# Nanobody swaps against a DUF2185 domain-containing protein

A loop histidine, flanked in the fold by two leucines, stood out at the nanobody's site on the target, a bacterial DUF2185 domain-containing protein. Every structure and outcome described here was computed, not measured.

Target sequence: MKFPFEDAPNMATITCCHVIDREKPILYVSHDADDGMWQFLCGEVHELEDGKIVSLYKIFDMDNTVGALYKMPCGYCAERAAVTEGWTIRKK

Starting nanobody: QLQLVESGGGLVQAGGSMRLSCAASGSSSNYIDGWHRQAPGKQRELVAAIIGSSTYYDDSVKGRFTISRDNTKNTVYLQMNSLKVEDTAVYYCARRIPFRDQRSYWGQGTQVTVSS

The predicted pose of the binder on its target:
């Protein structure tokens, strides 16, 4: 899948160490209204120290299934139970 | 009510240095603190952030900029060294409640102008 986001590939995004270390999959995605940033998180409750900032391209390279959310507007989030399942999108 | 007040911007020659400050009001909780910048005609971009004990820097500023926090003053700093004309922008400090309960708070912005 080619990079589908309108945002720049080098745009900073928020993720967690569990995703970056490939310990857990991305199960929650948010496109935040307050600052326009994307978040890509596992399903765990996070402590502040779990947070990491990487490029949007890095996230897409690690898991291109997030690309299905490329049209998700600011103020929305998406969840899934597993990588193989579809996204449930809701307004935050 | 959380308020953020930036200071320290202005005019500086290329190769020079400048320090921005961002004073926060209110009691502290764990936040991601950061500096963003927006140059004319460009999207706002994250320049540097503090997440817990870790720091993040955009590749364009690594080795030249340093973010730091003074918890006794509830103040976040951006030390900018070896400034380039392309660093010219309005710089905004931001504080965000991370993760699912995300909320971001912004300062009013301070202009940094780097002349050649």
């Amino acid at each position: 899948m080619k990079f589908p986001f309108e945002d720049a590939p080098n745009m900073a995004t928020i993720t967690c160490c569990h995703v970056i270390d490939r310990e857990k999959p991305i199960l929650y995605v948010s496109h935040d209204a307050d600052d326009g940033m994307w978040q890509f998180l596992c399903g765990e409750v996070h402590e502040l120290e779990d947070g990491k900032i990487v490029s949007l391209y890095k996230i897409f390279d690690m898991d291109n299934t997030v690309g299905a959310l490329y049209k998700m507007p600011c103020g929305y989030c998406a969840e899934r139970a597993a990588v193989t399942e579809g996204w449930t999108i809701r307004k935050k | 009510q959380l308020q953020l007040v930036e200071s320290g911007g202005g005019l500086v020659q290329a190769g020079g240095s400048m320090r921005l400050s961002c004073a926060a009001s209110g009691s502290s909780s764990n936040y991601i603190d950061g500096w963003h910048r927006q140059a004319p005609g460009k999207q706002r971009e994250l320049v540097a952030a503090i997440i817990g004990s870790s720091t993040y820097y955009d590749d364009s500023v690594k080795g030249r900029f340093t973010i730091s926090r003074d918890n006794t003053k509830n103040t976040v700093y951006l030390q900018m060294n070896s400034l380039k004309v392309e660093d010219t922008a309005v710089y905004y400090c931001a504080r965000r409640i991370p993760f699912r309960d995300q909320r971001s708070y912004w300062g009013q912005g301070t202009q940094v102008t780097v002349s050649s």

Numbering runs sequentially along each chain, without an antibody scheme. In the starting model, the binder's CDR3 set F99 against that histidine, target H46, and against target L41, L48 and G51. Binder R96 formed salt bridges with target D32 and D35, and binder R100 with target E79. In CDR2, I51 and Y56 both touched target I53.

Each design was built on the best one so far, called the reference, and compared with it.

## I51→S, Y56→F, F99→N and Q102→K

Combining I51→S and Y56→F in CDR2 with F99→N and Q102→K in CDR3 was predicted to weaken binding greatly. Binder N99 hydrogen-bonded to target H46 but gave up target L41, L48 and G51. Binder S51 also lost packing, K102 left target D32, and the nanobody shifted. Lost nonpolar contact may have contributed, though no swap was isolated. The starting nanobody remained the reference.

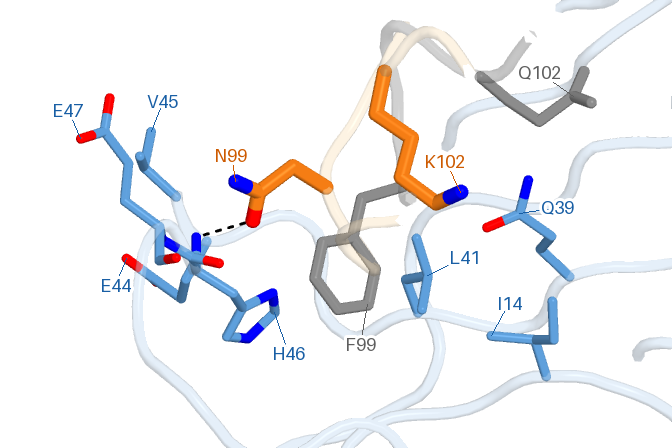
F99→N and Q102→K near target Q39, L41 and H46, with old side chains in gray, new ones in orange and target residues in blue. Here and below, any dashes link polar atoms that lie close in one sampled model; the text goes by what most predictions agree on, which may be fewer bonds.

## Y56→W, F99→D, Q102→P and S104→V

The modelled interface improved with Y56→W, F99→D, Q102→P and S104→V, and all four were carried forward. The larger ring of binder W56 kept target A12 and I53, reached N10 and M11, and hydrogen-bonded to the N10 backbone. Binder P102 rested on target D32, and V104 on target D34 and D35. Binder D99 retained only a backbone hydrogen bond to target Q39, so gains elsewhere may have outweighed a loss there.

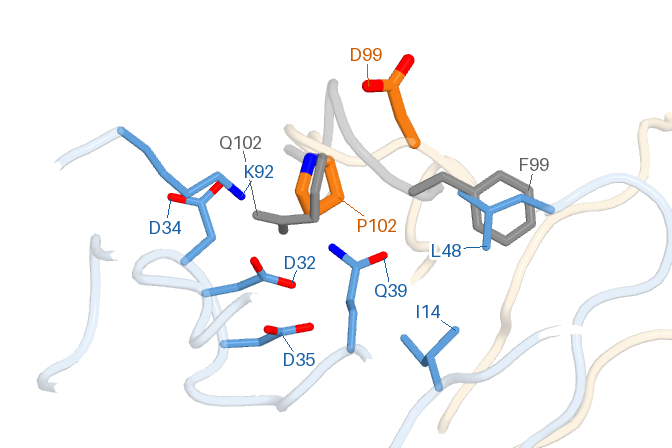
F99→D and Q102→P with target I14, D32 and Q39.

## S54→F, W56→Y, D101→W and R103→N

The design with S54→F, W56→Y, D101→W and R103→N was expected to be a much weaker binder and was dropped. In CDR2, F54 lost serine's hydrogen bond to the target I53 backbone, while binder positions 56, 57 and 59 all let go of target N10. Binder D101's salt bridge to target K92 disappeared too, leaving several possible causes.

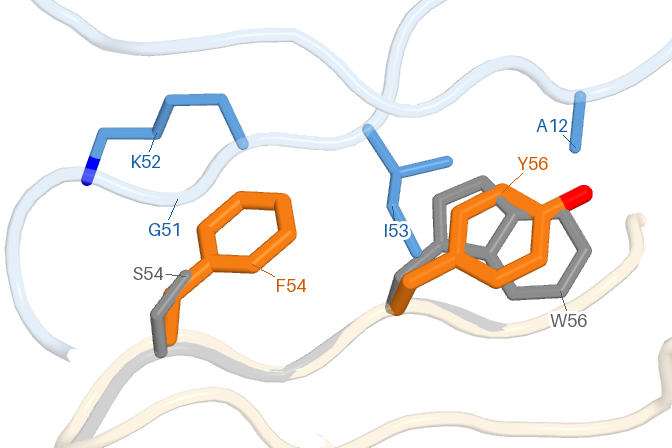
W56→Y and S54→F beside target A12, K52 and I53, with the old binder superimposed on the new pose.

## D58→N and P102→L

With D58→N in CDR2 and P102→L in CDR3, the modelled interface deteriorated sharply, and neither was kept. Binder L102 lay against target I14 and Q39 instead of D32. Binder D58 had only grazed target N10, yet in this design its neighbors W56 and Y57 lost their hydrogen bonds to that residue. Either disturbance could have mattered.

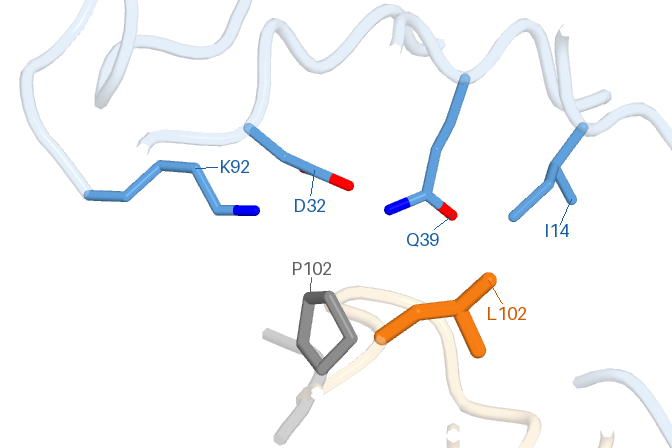
P102→L among target I14, D32, Q39 and K92.

## I51→L

On its own, I51→L in CDR2 was predicted to strengthen binding, and it entered the reference. Leucine touched target G51, K52 and I53 just as isoleucine had, while binder V104 gained a backbone hydrogen bond to target D34. Branching farther from the backbone may have fitted this target strand better, but the local contacts did not explain the gain.

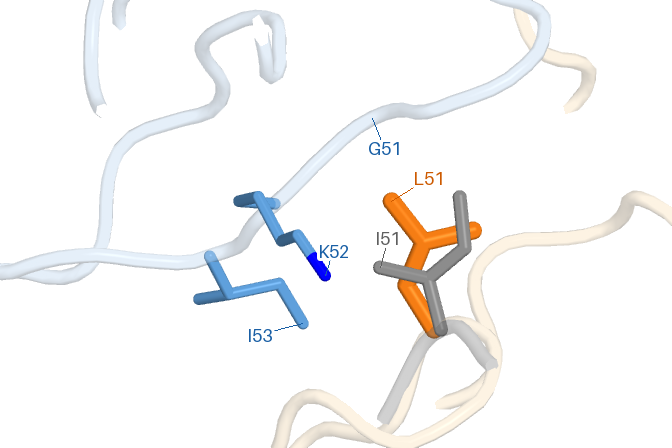
I51→L against target G51, K52 and I53.

## I32→M and D99→F

Pairing I32→M in CDR1 with D99→F in CDR3 improved the modelled interface, giving a new reference. The restored ring lay against target I14, L41, H46 and G51, a largely nonpolar surface that plausibly suited it better than a carboxylate. The longer, flexible binder M32 kept target I14 and reached target I53. Both swaps added packing, so neither could take sole credit.

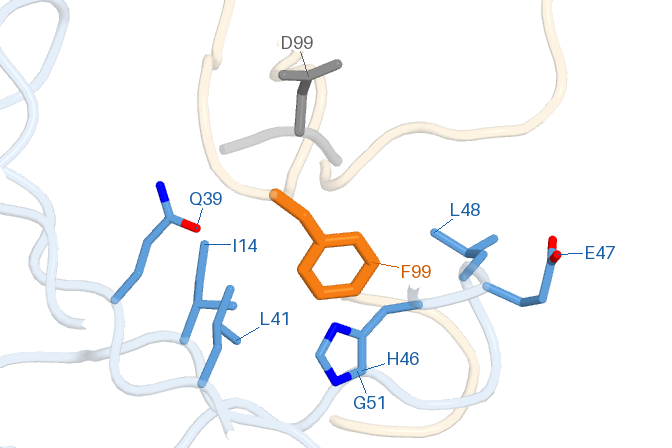
D99→F with target I14, L41, H46 and G51.

## S29→T

S29→T in CDR1 left predicted binding about the same and was not adopted. Serine had only brushed target L48, and threonine made no lasting contact, as might be expected at the edge of an interface.

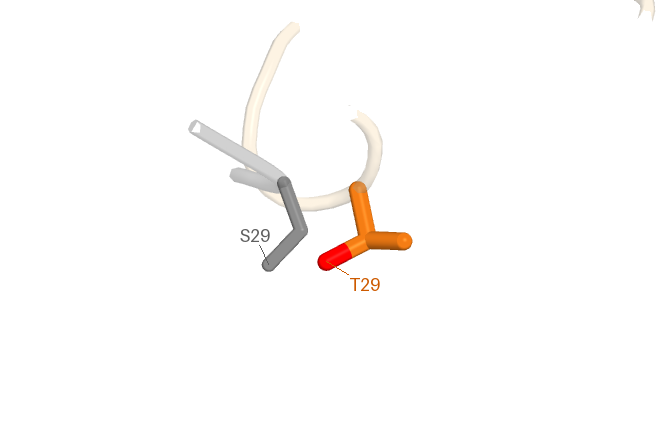
S29→T, with no target residue near enough to be drawn.

## R100→S

The modelled interface was about as good after R100→S in CDR3, so the reference kept arginine. Serine preserved the backbone hydrogen bond to target Q39 but lost target Y28, K92 and the salt bridge to E79. That bridge may have been worth little, as exposed ones often are, or new packing elsewhere may have compensated.

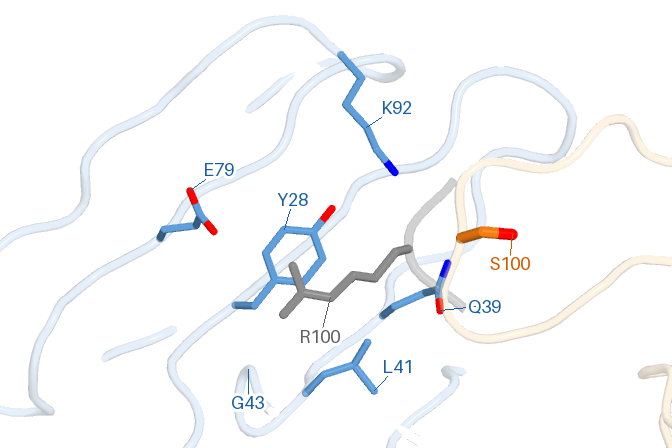
R100→S near target Y28, Q39, E79 and K92.

## P102→Q

Restoring glutamine through P102→Q made no appreciable difference to predicted binding, and proline stayed. Binder Q102 still touched target D32, reached target K92 and hydrogen-bonded to the target A33 backbone. Neighboring binder D101 lost its salt bridge to K92, perhaps making this an even trade.

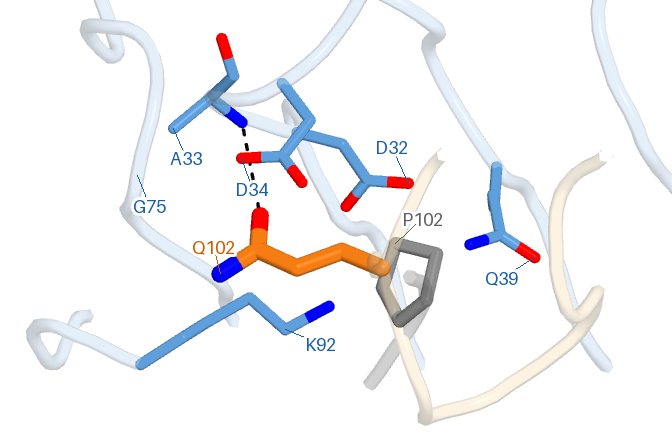
P102→Q beside target D32, A33 and K92.

## D101→E

The D101→E design was expected to bind about as well as the reference, which was retained. Although the charge was conserved, the longer CDR3 side chain lost the salt bridge to target K92 and found no other stable partner. That pairing therefore appeared dispensable.

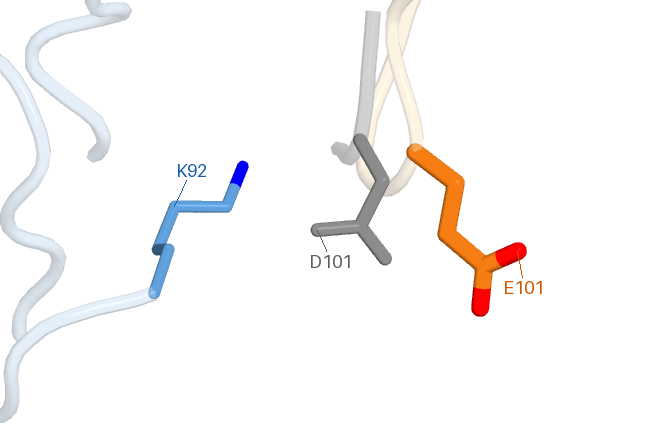
D101→E with target K92.

## N30→W and R103→L

Together, N30→W in CDR1 and R103→L in CDR3 were predicted to weaken binding and were discarded. Binder W30 lay on target L48 and E49, where asparagine had merely skimmed L48, and binder L103 lost a faint contact with target D34. Meanwhile, binder S54 lost its hydrogen bond to the target I53 backbone. The bulky ring may have gained its contacts at the expense of CDR2's fit.

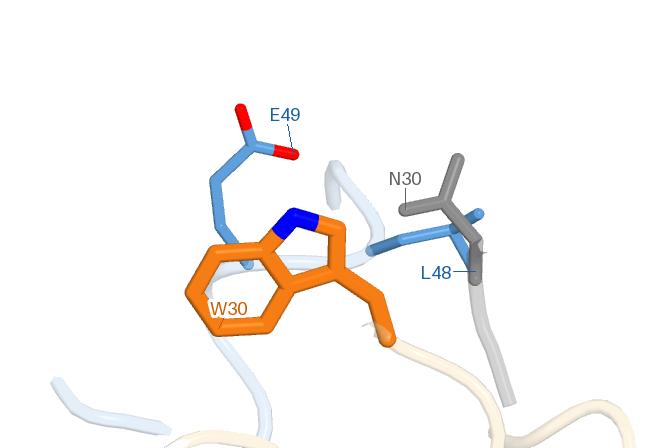
N30→W near target L48 and E49, with the old binder overlaid on the new pose.

## S29→I and F99→P

The modelled interface deteriorated under S29→I and F99→P, leaving the reference in place. Binder position 29 remained marginal, while P99 held target L41 and H46 but no longer reached I14 or G51. Binder S54 again lost its hydrogen bond to target I53. Proline's short reach and constrained backbone seemed the likelier cause, although it was not tested alone.

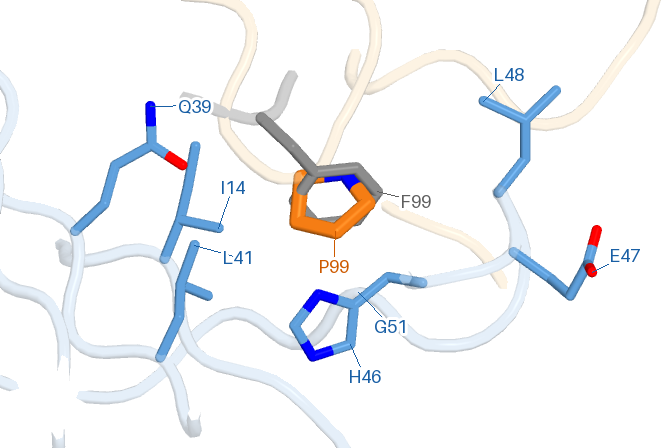
F99→P among target I14, L41, H46 and G51.

## W56→F, P98→V, P102→Q and V104→S

Predicted binding held roughly level with W56→F, P98→V, P102→Q and V104→S, and the set was not taken up. Binder F56 kept target A12 and I53 but could not donate tryptophan's hydrogen bond to target N10. Binder S104 lost target D35. New packing by binder V98 on target I14, and binder Q102 on target K92, may have balanced these losses.

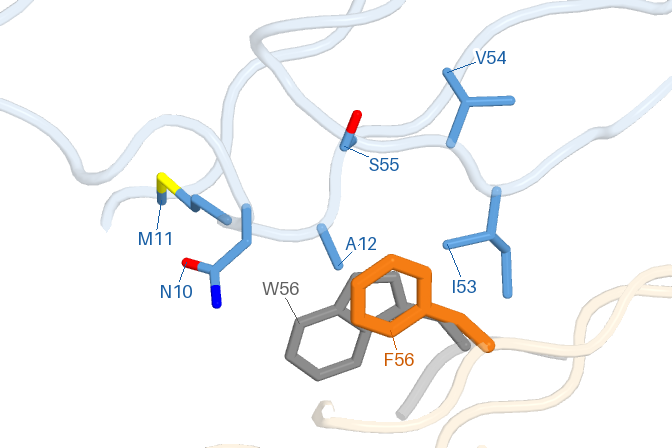
W56→F beside target N10, A12 and I53.

## W56→Y and V104→S

A far weaker binder was expected from W56→Y with V104→S, so the reference stood. Binder Y56 matched tryptophan's contacts with target N10, A12 and I53. Binder S104 kept its backbone hydrogen bond to target D34 but lost valine's packing on target D34 and D35. These modest changes did not explain so large a drop, especially as the preceding design had tolerated S104.

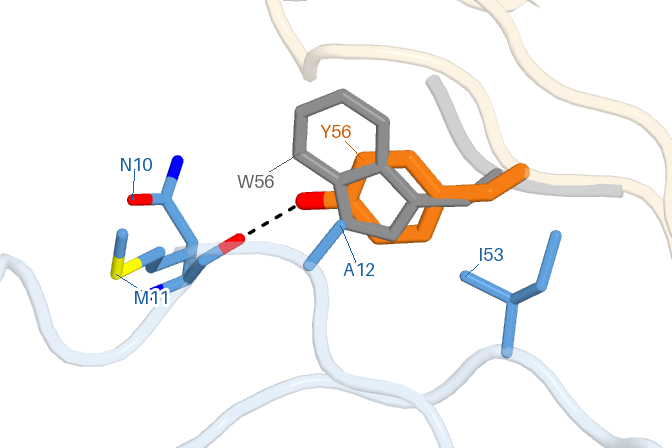
W56→Y with target N10, M11, A12 and I53.

## R96→K and P98→V

The CDR3 swaps R96→K and P98→V were predicted to strengthen binding, and both joined the reference. Lysine preserved the salt bridges to target D32 and D35 and the contacts with target I14 and M37, and added packing on D35. Valine settled against target I14, which proline had scarcely reached. Binder N30 also gained hydrogen bonds to the target backbone at H46 and L48. Closer packing with the charge intact was a plausible explanation, though the swaps were not separated.

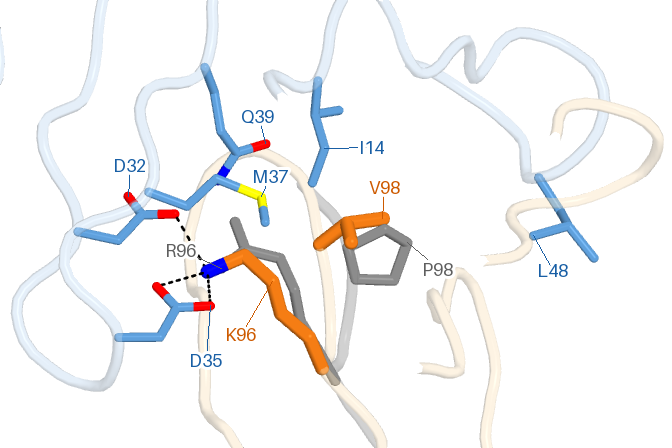
R96→K and P98→V near target I14, D32, D35 and M37.

## R100→Y and R103→N

R100→Y and R103→N left the modelled interface about equally good and were not kept. Binder Y100 gave up the salt bridge to target E79 but spread over target Y28, L41, G43, E44 and H46, forming new hydrogen bonds. Binder position 103 still only grazed target D34. As with serine, a very different side chain at 100 had little apparent effect.

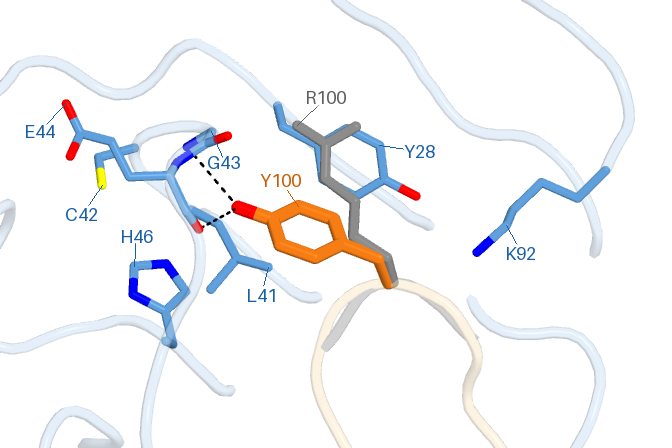
R100→Y among target Y28, L41, G43, E44 and H46.

## N30→H, S54→T, F99→V and R103→Y

With N30→H, S54→T, F99→V and R103→Y, the design was expected to be a weaker binder and was set aside. Binder V99 kept the backbone hydrogen bond to target Q39 but lost target L41, H46 and G51. Binder H30 exchanged hydrogen bonds to the target backbone at H46 and L48 for bonding at E49. Binder T54 and Y103 largely preserved the earlier contacts, pointing tentatively to positions 99 and 30.

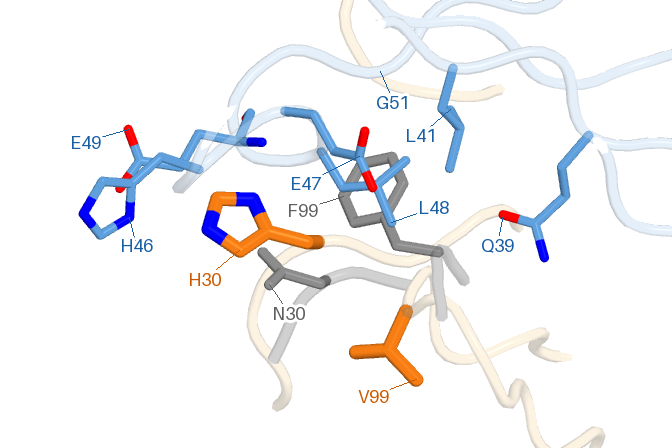
F99→V and N30→H with target L41, H46, L48 and E49.

## I32→M, I51→L, Y56→W, R96→K, P98→V, Q102→P and S104→V together

The best design overall was the reference reached with R96→K and P98→V. It differed from the start by these seven swaps, had a confidently modelled interface, and was predicted to bind far more strongly.

Final nanobody: QLQLVESGGGLVQAGGSMRLSCAASGSSSNYMDGWHRQAPGKQRELVAAILGSSTWYDDSVKGRFTISRDNTKNTVYLQMNSLKVEDTAVYYCARKIVFRDPRVYWGQGTQVTVSS

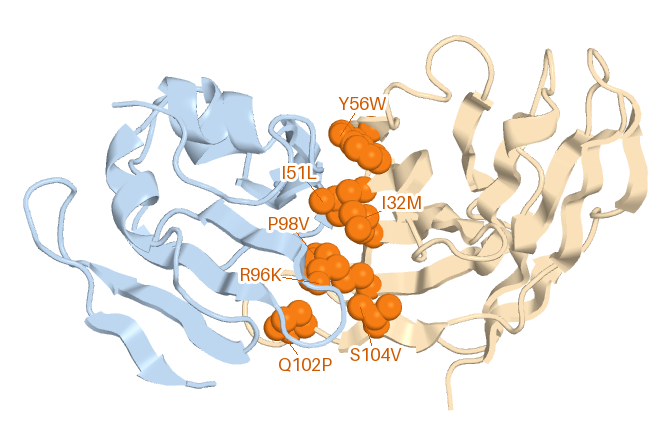
The whole final complex, with the target in pale blue, the binder in pale orange and side chains that differ from the start as orange spheres.

## What the predictions favored

The predictions favored nonpolar binder side chains around target I14 and I53: M32, L51 and V98, of which only L51 was shown to help alone. They also favored tryptophan at binder 56 over target N10 to A12, and lysine at 96 facing target D32 and D35, although no uncharged residue was tried there. Binder V104 packed beside it on target D34 and D35. Phenylalanine at 99 covered target L41 and H46, while the small polar binder residues N30 and S54 hydrogen-bonded to the target backbone. Binder positions 100 and 101 tolerated losing their salt bridges, and 102 accepted proline or glutamine.

The evidence on what to avoid came from combined swaps and was less certain. The predictions disfavored designs with large rings at binder 30 or 54, serine at 51, a return to tyrosine at 56, or leucine or lysine at 102. They generally disfavored removing the aromatic ring at 99 too: one improved design carried aspartate there, but a later design that restored phenylalanine did better still.